Q: The target is an AraC family transcriptional regulator from an unclassified Vibrio, and the sequence may be just one domain of it. The starting binder is a 68-residue minibinder.
Target: METQLFKPSALAYKRVTGPYGENYELPCEQLYQWSEEKGVADSQWIFVYRDDPQVTSPQDCRTDICLLVPDDTEITGIVSKAHFDGGRYAFIRKVINDKSEYPLMWQQLLREAGKQFEWDDDRTCVCFELYHSYDMETHIADVSFCIAVK
Starting design: SEKSEETDRKLRRMLQILAIALARAKDSNPEPSAAVRQAFYDLIRELAGEAKDPEVRRRAERLMRILQ
What does the site look like?

A: It is a mostly aromatic and nonpolar surface edged with charge. In the target, W106, L110 and C127 form a nonpolar patch. W119 and V126 lie near the acidic D121 and D122, while Y20 and Y49 lie near E129. A loop from D51 to Q54 adds acidic and polar groups, and a helix offers P103, Q107 and R111. The binder's helix 1 makes most of the contacts, helix 2 meets the target's helix, and helix 3 reaches the loop around Q54. Structures and verdicts here all come from computation; nobody has measured binding.

Q: Trial 1 is I20L/R24D, both on the binder's helix 1. How does it compare with the incumbent, the starting design?

A: It is predicted to be strongly damaging, so the incumbent stays. I20 packs against the target's Y20, Y49 and P53. R24 packs on both tyrosines, hydrogen-bonds to Y49 and forms a salt bridge with E129. With the substitutions, the model no longer places the binder reliably, so the new contacts can't be read. Charge is a likely reason: D24 is negative, like E129. The effect of I20L alone stays unknown.

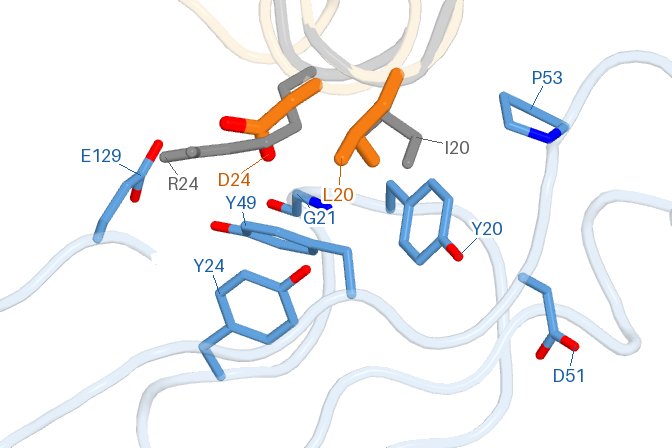
Binder substitutions I20L and R24D, with old side chains in gray, new ones in orange, and target residues including Y20, Y49, P53 and E129 in blue. These views use one predicted model apiece and draw its polar contacts as dashes; the description keeps to bonds found in a majority of the models.

Q: Trial 2 is R9K/I17L, also on helix 1. What happens?

A: The pair is predicted to be damaging, and the incumbent is kept. Position 9 makes only slight contact with the target's D121 before and after. I17 packs on W106, L110 and C127, but L17 loses W106. Nearby, the binder's L18 loses Q107 and A21 loses P103. Leucine is as nonpolar as isoleucine, so its different shape may matter here, though R9K changes too.

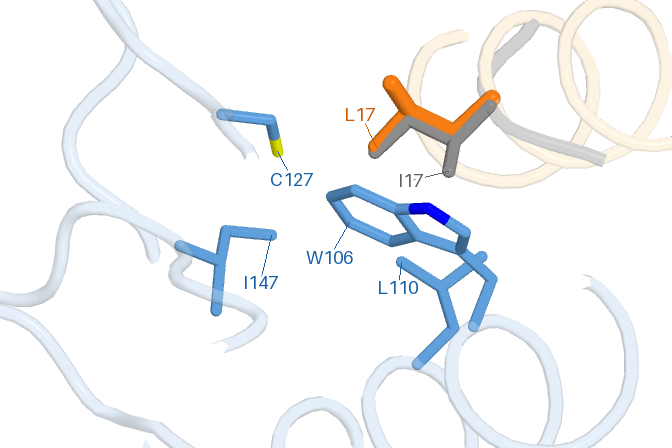
Binder substitution I17L beside the target's W106, L110 and C127.

Q: Trial 3 is N29D in a binder loop with L43G on helix 2. Does it matter?

A: Hardly: the pair is predicted to be tolerated, with no real change, and it is not carried forward. N29 has only a faint contact with the target's D98, which D29 loses. L43 packs on Q107, while G43 just grazes it. The binder's L18 gains W106 and F40 gains L104, but R59 and R62 lose contacts with Q54. Gains and losses may roughly cancel.

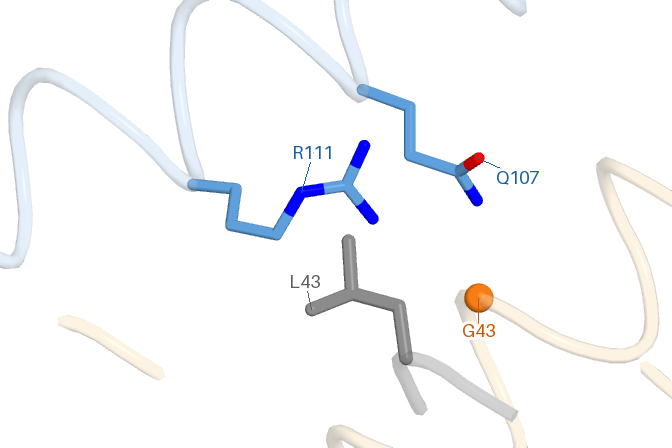
Binder substitution L43G near the target's Q107 and R111.

Q: Trial 4 is I17L again, now with A23G on the same helix. Same story?

A: A harsher one. This pair is predicted to be strongly damaging, and the incumbent stays. I17 covers W106, L110 and C127 on the target, and A23 packs on P53. Afterwards the predicted placement is too uncertain to assign contacts to either new residue. Glycine has no side chain to offer P53 and can loosen a helix, which may contribute, but the trial can't separate the two substitutions.

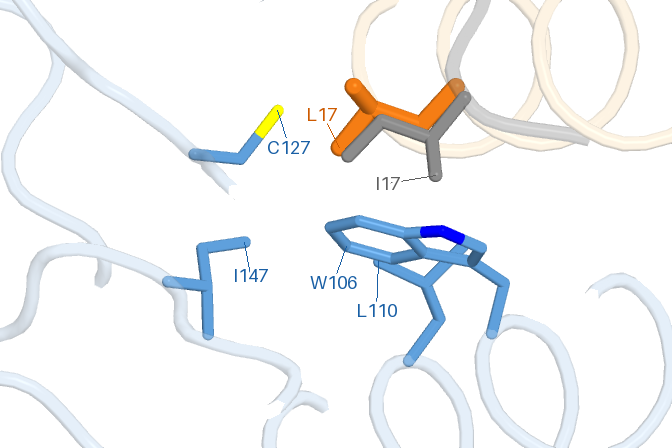
Binder substitution I17L, paired here with A23G, beside the target's W106, L110 and C127.

Q: Trial 5 is L18Y on helix 1 with L43Q on helix 2. How does that fare?

A: It is predicted to be damaging, so the incumbent is unchanged. Y18 keeps L18's packing on the target's Q107 and L110. Q43 trades packing on Q107 for packing and a hydrogen bond at R111. Meanwhile the binder's E46 loses its salt bridge with R111. A neutral glutamine may be a poor exchange for that charge pairing.

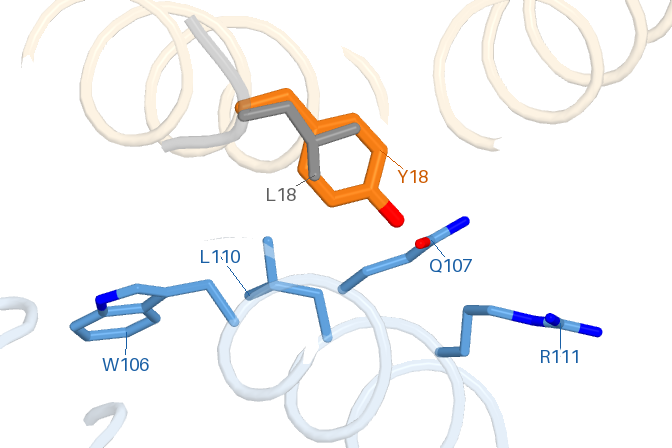
Binder substitution L18Y near the target's W106, Q107 and L110.

Q: Trial 6 is E6Q on helix 1 with L63V on helix 3. What is the verdict?

A: Damaging, by prediction, and the incumbent holds. E6 only brushes the target's W119, and Q6 only brushes E118. L63 packs on Q54, but V63 has no steady contact, perhaps because valine is smaller. R59 also loses its packing and backbone hydrogen bond at Q54, and R62 loses its hydrogen bond to that residue's backbone.

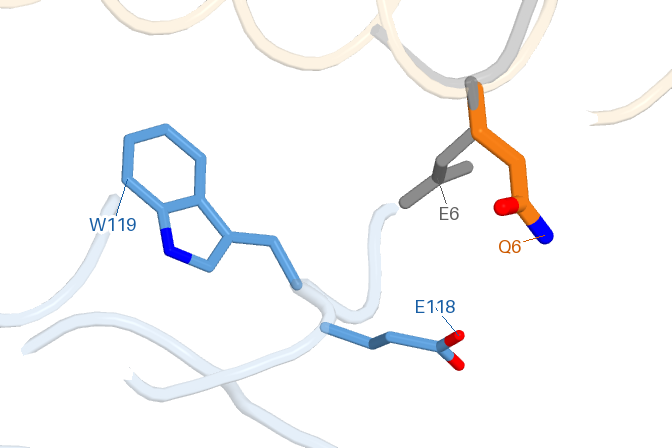
Binder substitution E6Q near the target's E118 and W119.

Q: Trial 7 is M14L/I20F on helix 1. Does a larger ring at position 20 help?

A: Not in this pairing, which is predicted to be strongly damaging; the incumbent stays. L14 keeps M14's packing on the target's L110 and W119. F20 keeps Y20, Y49 and P53 and adds W106 and C127. Yet on helix 2, L43 loses Q107 and E46 loses its salt bridge with R111. The bulkier ring may gain its contacts at helix 2's expense.

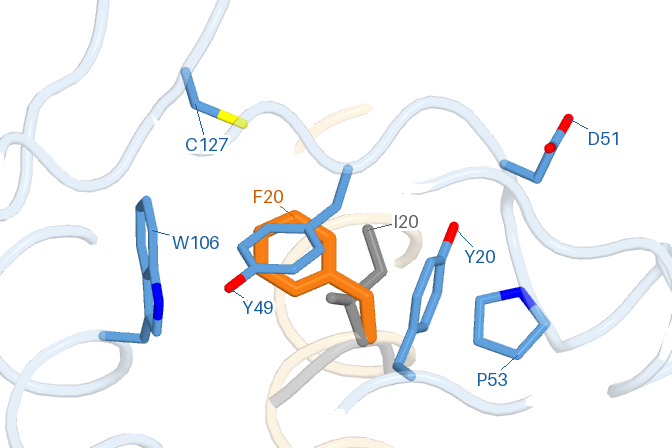
Binder substitution I20F among the target's Y20, Y49, P53, W106 and C127.

Q: Trial 8 is R9A/A21S on helix 1. Are these small changes harmless?

A: No, they are predicted to be damaging, and the incumbent remains. A9 touches the target's D121 as faintly as R9 does, and S21 still packs on P103 and W106. The visible losses are at Q54, where R59 gives up packing and R62 a hydrogen bond. The contacts at the substituted positions don't explain the result.

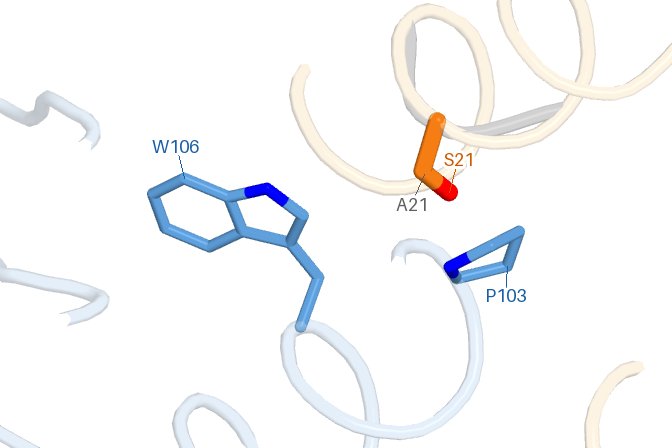
Binder substitution A21S against the target's P103 and W106.

Q: Trial 9 is A21Q on helix 1 with F40T on helix 2. How does it do?

A: The pair is predicted to be advantageous and becomes the new incumbent. Q21 still packs on the target's P103 and W106. F40 packs on P103 and Q107, whereas T40 hydrogen-bonds to Q107, and the binder's V36 now packs on P103. Some contacts at Q107 and Q54 are lost elsewhere. A polar threonine may suit the polar Q107, but the credit belongs to the pair.

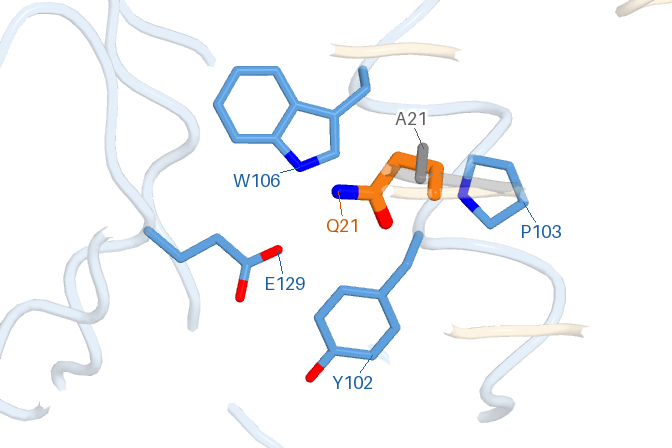
Binder substitution A21Q near the target's Y102, P103, W106 and E129.

Q: Trial 10 is A19G on helix 1 with V36D on helix 2, made on that new incumbent. What changes?

A: It is predicted to be strongly damaging, so the incumbent stands. A19 packs on the target's P53 and Q54, but G19 only grazes P53. V36 packs on P103 and L104; D36 leaves them for faint contact with Q107 and R111. E46 also loses its salt bridge with R111. Putting a charge where nonpolar contact was made is a plausible cause, though A19G may share it.

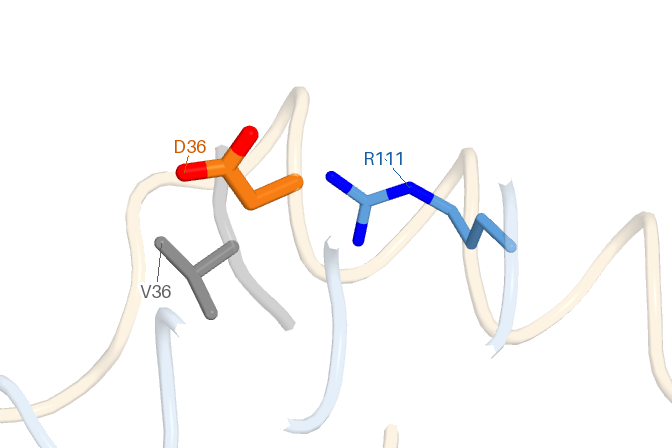
Binder substitution V36D near the target's R111, with the old binder laid onto the new pose.

Q: Trial 11 is Q16R/A25Y on helix 1. Do bigger side chains pay off?

A: Here they are predicted to be damaging, and the incumbent is kept. R16 keeps packing on the target's D52 and adds a hydrogen bond to the backbone of R50. A25 has no steady contact, while Y25 packs on K99, Y102 and P103 and hydrogen-bonds to K99's backbone. More contact doesn't bring a better prediction, and the contacts don't say why.

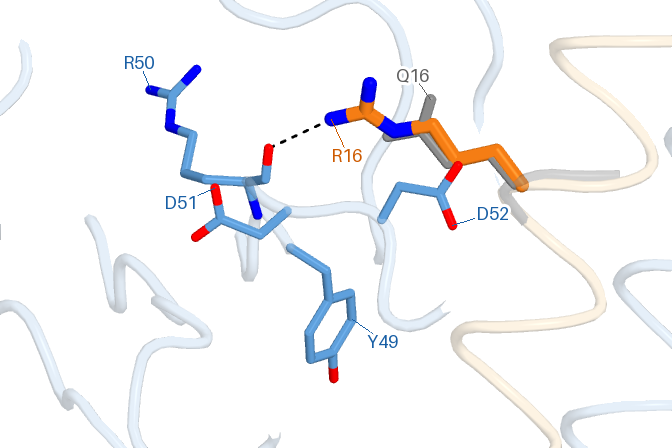
Binder substitution Q16R near the target's Y49, R50, D51 and D52.

Q: Trial 12 is A19M/I20T on helix 1. What does the prediction say?

A: It calls the pair damaging, and the incumbent stays. M19 keeps the packing on the target's P53 and Q54. T20 keeps Y20 and Y49, loses P53 and gains a hydrogen bond to D51's backbone. Q16 and R59 each gain a hydrogen bond, while L43 loses Q107. These mixed changes don't settle the cause.

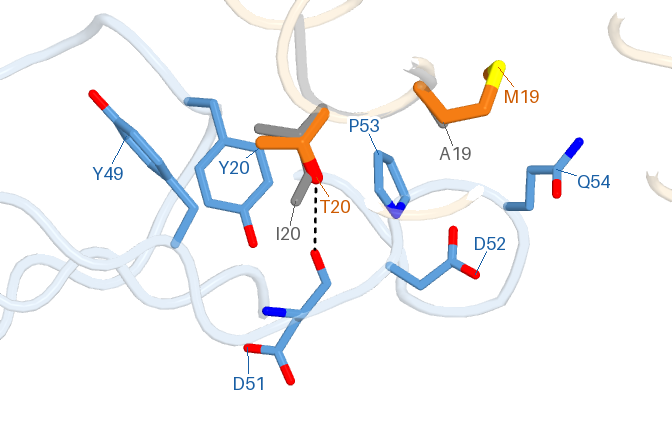
Binder substitutions A19M and I20T near the target's Y20, Y49, P53 and Q54.

Q: Trial 13 is L43N on helix 2 with R59H on helix 3. How does it compare?

A: It is predicted to be strongly damaging and is not adopted. L43 packs on the target's Q107 and R111; N43 hydrogen-bonds to both instead. R59 has a salt bridge with D52, which H59 loses, keeping only a slight touch on Q54. The lost charge pairing may weigh heavily, but the trial doesn't isolate it.

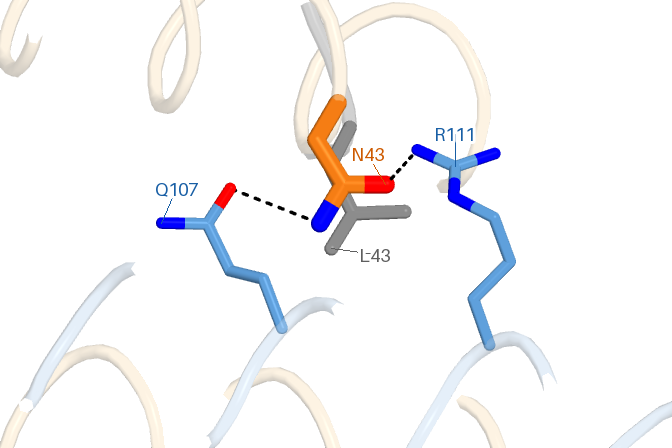
Binder substitution L43N near the target's Q107 and R111.

Q: Trial 14 is E6I/R13L on helix 1 with A39G on helix 2. Can the binder spare R13's charge?

A: In this combination, yes: the trio is predicted to be advantageous and becomes the incumbent. E6 sits near the target's E118, a like-charge clash that I6 removes. R13 packs on W119 and V126 and has a salt bridge with D121; L13 keeps only V126. However, the binder's R9 now forms salt bridges with D121 and D122, which may make up for the lost one. G39, like A39, makes only slight contact. No single substitution can claim the gain.

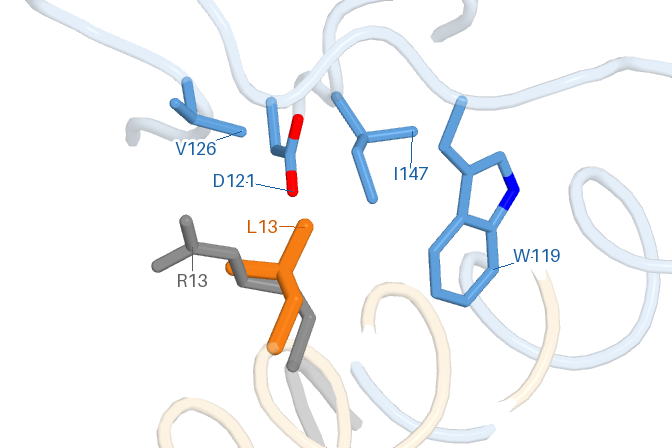
Binder substitution R13L near the target's W119, D121 and V126.

Q: Trial 15 is A19M/I20T once more, now on the trial 14 design. Does the new background matter?

A: It seems to: the same pair is now predicted to be advantageous and becomes the incumbent. M19 packs on the target's P53 and Q54, where A19 has only P53. T20 again keeps Y20 and Y49 but loses P53. L43 gains L110, and R59 gains hydrogen bonds to Q54 from both its side chain and its backbone. Those gains may help, but the contacts don't fully explain the reversal.

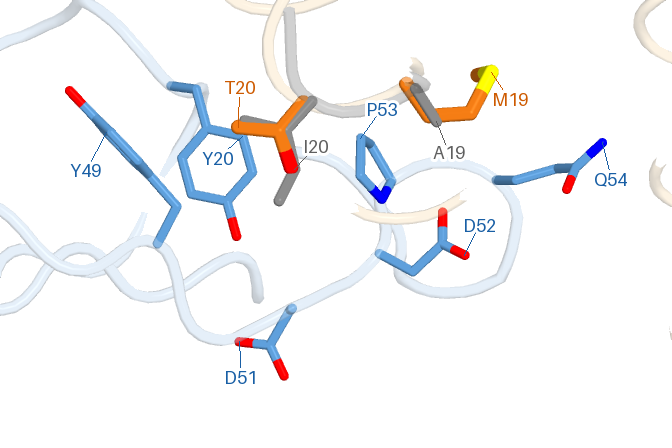
Binder substitutions A19M and I20T, on the trial 14 background, near the target's Y20, Y49, P53 and Q54.

Q: Trial 16 is A35E/D42E/R45S, all on helix 2. Any effect?

A: Almost none. The trio is predicted to be tolerated, and the incumbent is kept. E35 packs on the target's L104, which A35 only grazes. E42 brushes R111, and position 45 has no steady contact either way. Such marginal positions may simply carry little weight.

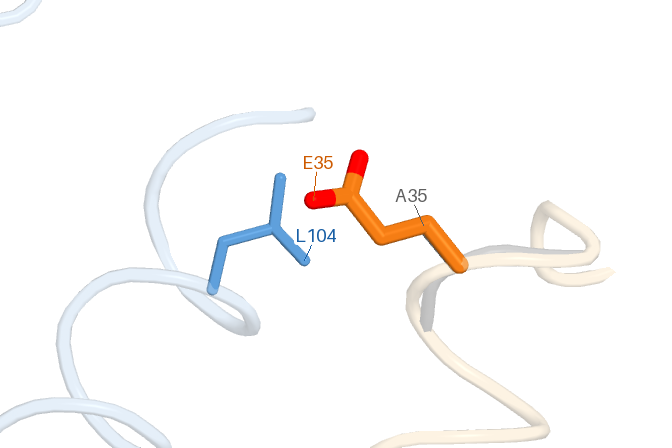
Binder substitution A35E near the target's L104.

Q: Which design is the overall best, then?

A: The trial 15 design, which carries E6I/R13L/A19M/I20T/A21Q/A39G/F40T and is predicted to be far better than the start.
Final design: SEKSEITDRKLRLMLQILMTQLARAKDSNPEPSAAVRQGTYDLIRELAGEAKDPEVRRRAERLMRILQ

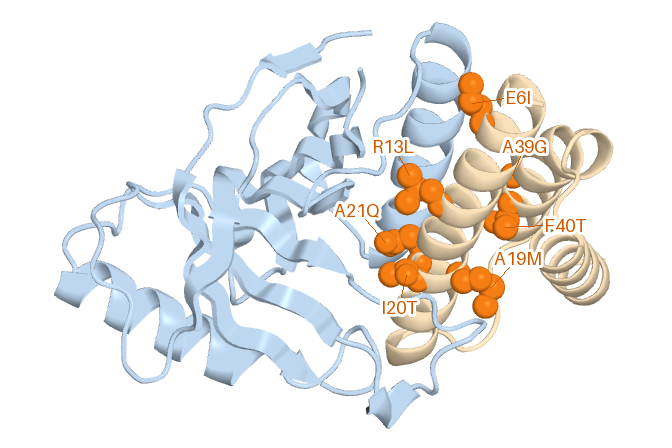
The whole final complex, with the target in pale blue, the binder in pale orange and the side chains that differ from the start as orange spheres.

Q: What does this target want from a binder?

A: The predictions favor a nonpolar core on helix 1. I17 covers the target's W106, L110 and C127, and both trials with leucine there are damaging, though each has a partner substitution. Around that core, they favor positive charge facing acid: R24 at E129, R59 at D52, and R9 at D121 and D122. Reversing R24 or replacing R59 coincides with strong damage, again in pairs.

On helix 2, V36 suits P103 and L104, where an aspartate looks risky. T40 offers Q107 a hydrogen bond. Leucine at 43 remains the safest choice: glycine is tolerated in its pair, while glutamine and asparagine appear in damaging ones.

Position 20 depends on context. Threonine with M19 is damaging on one background and advantageous on another, so a failed substitution can merit a second try once its surroundings change. Finally, added contacts alone are a poor guide, as I20F and Q16R/A25Y show.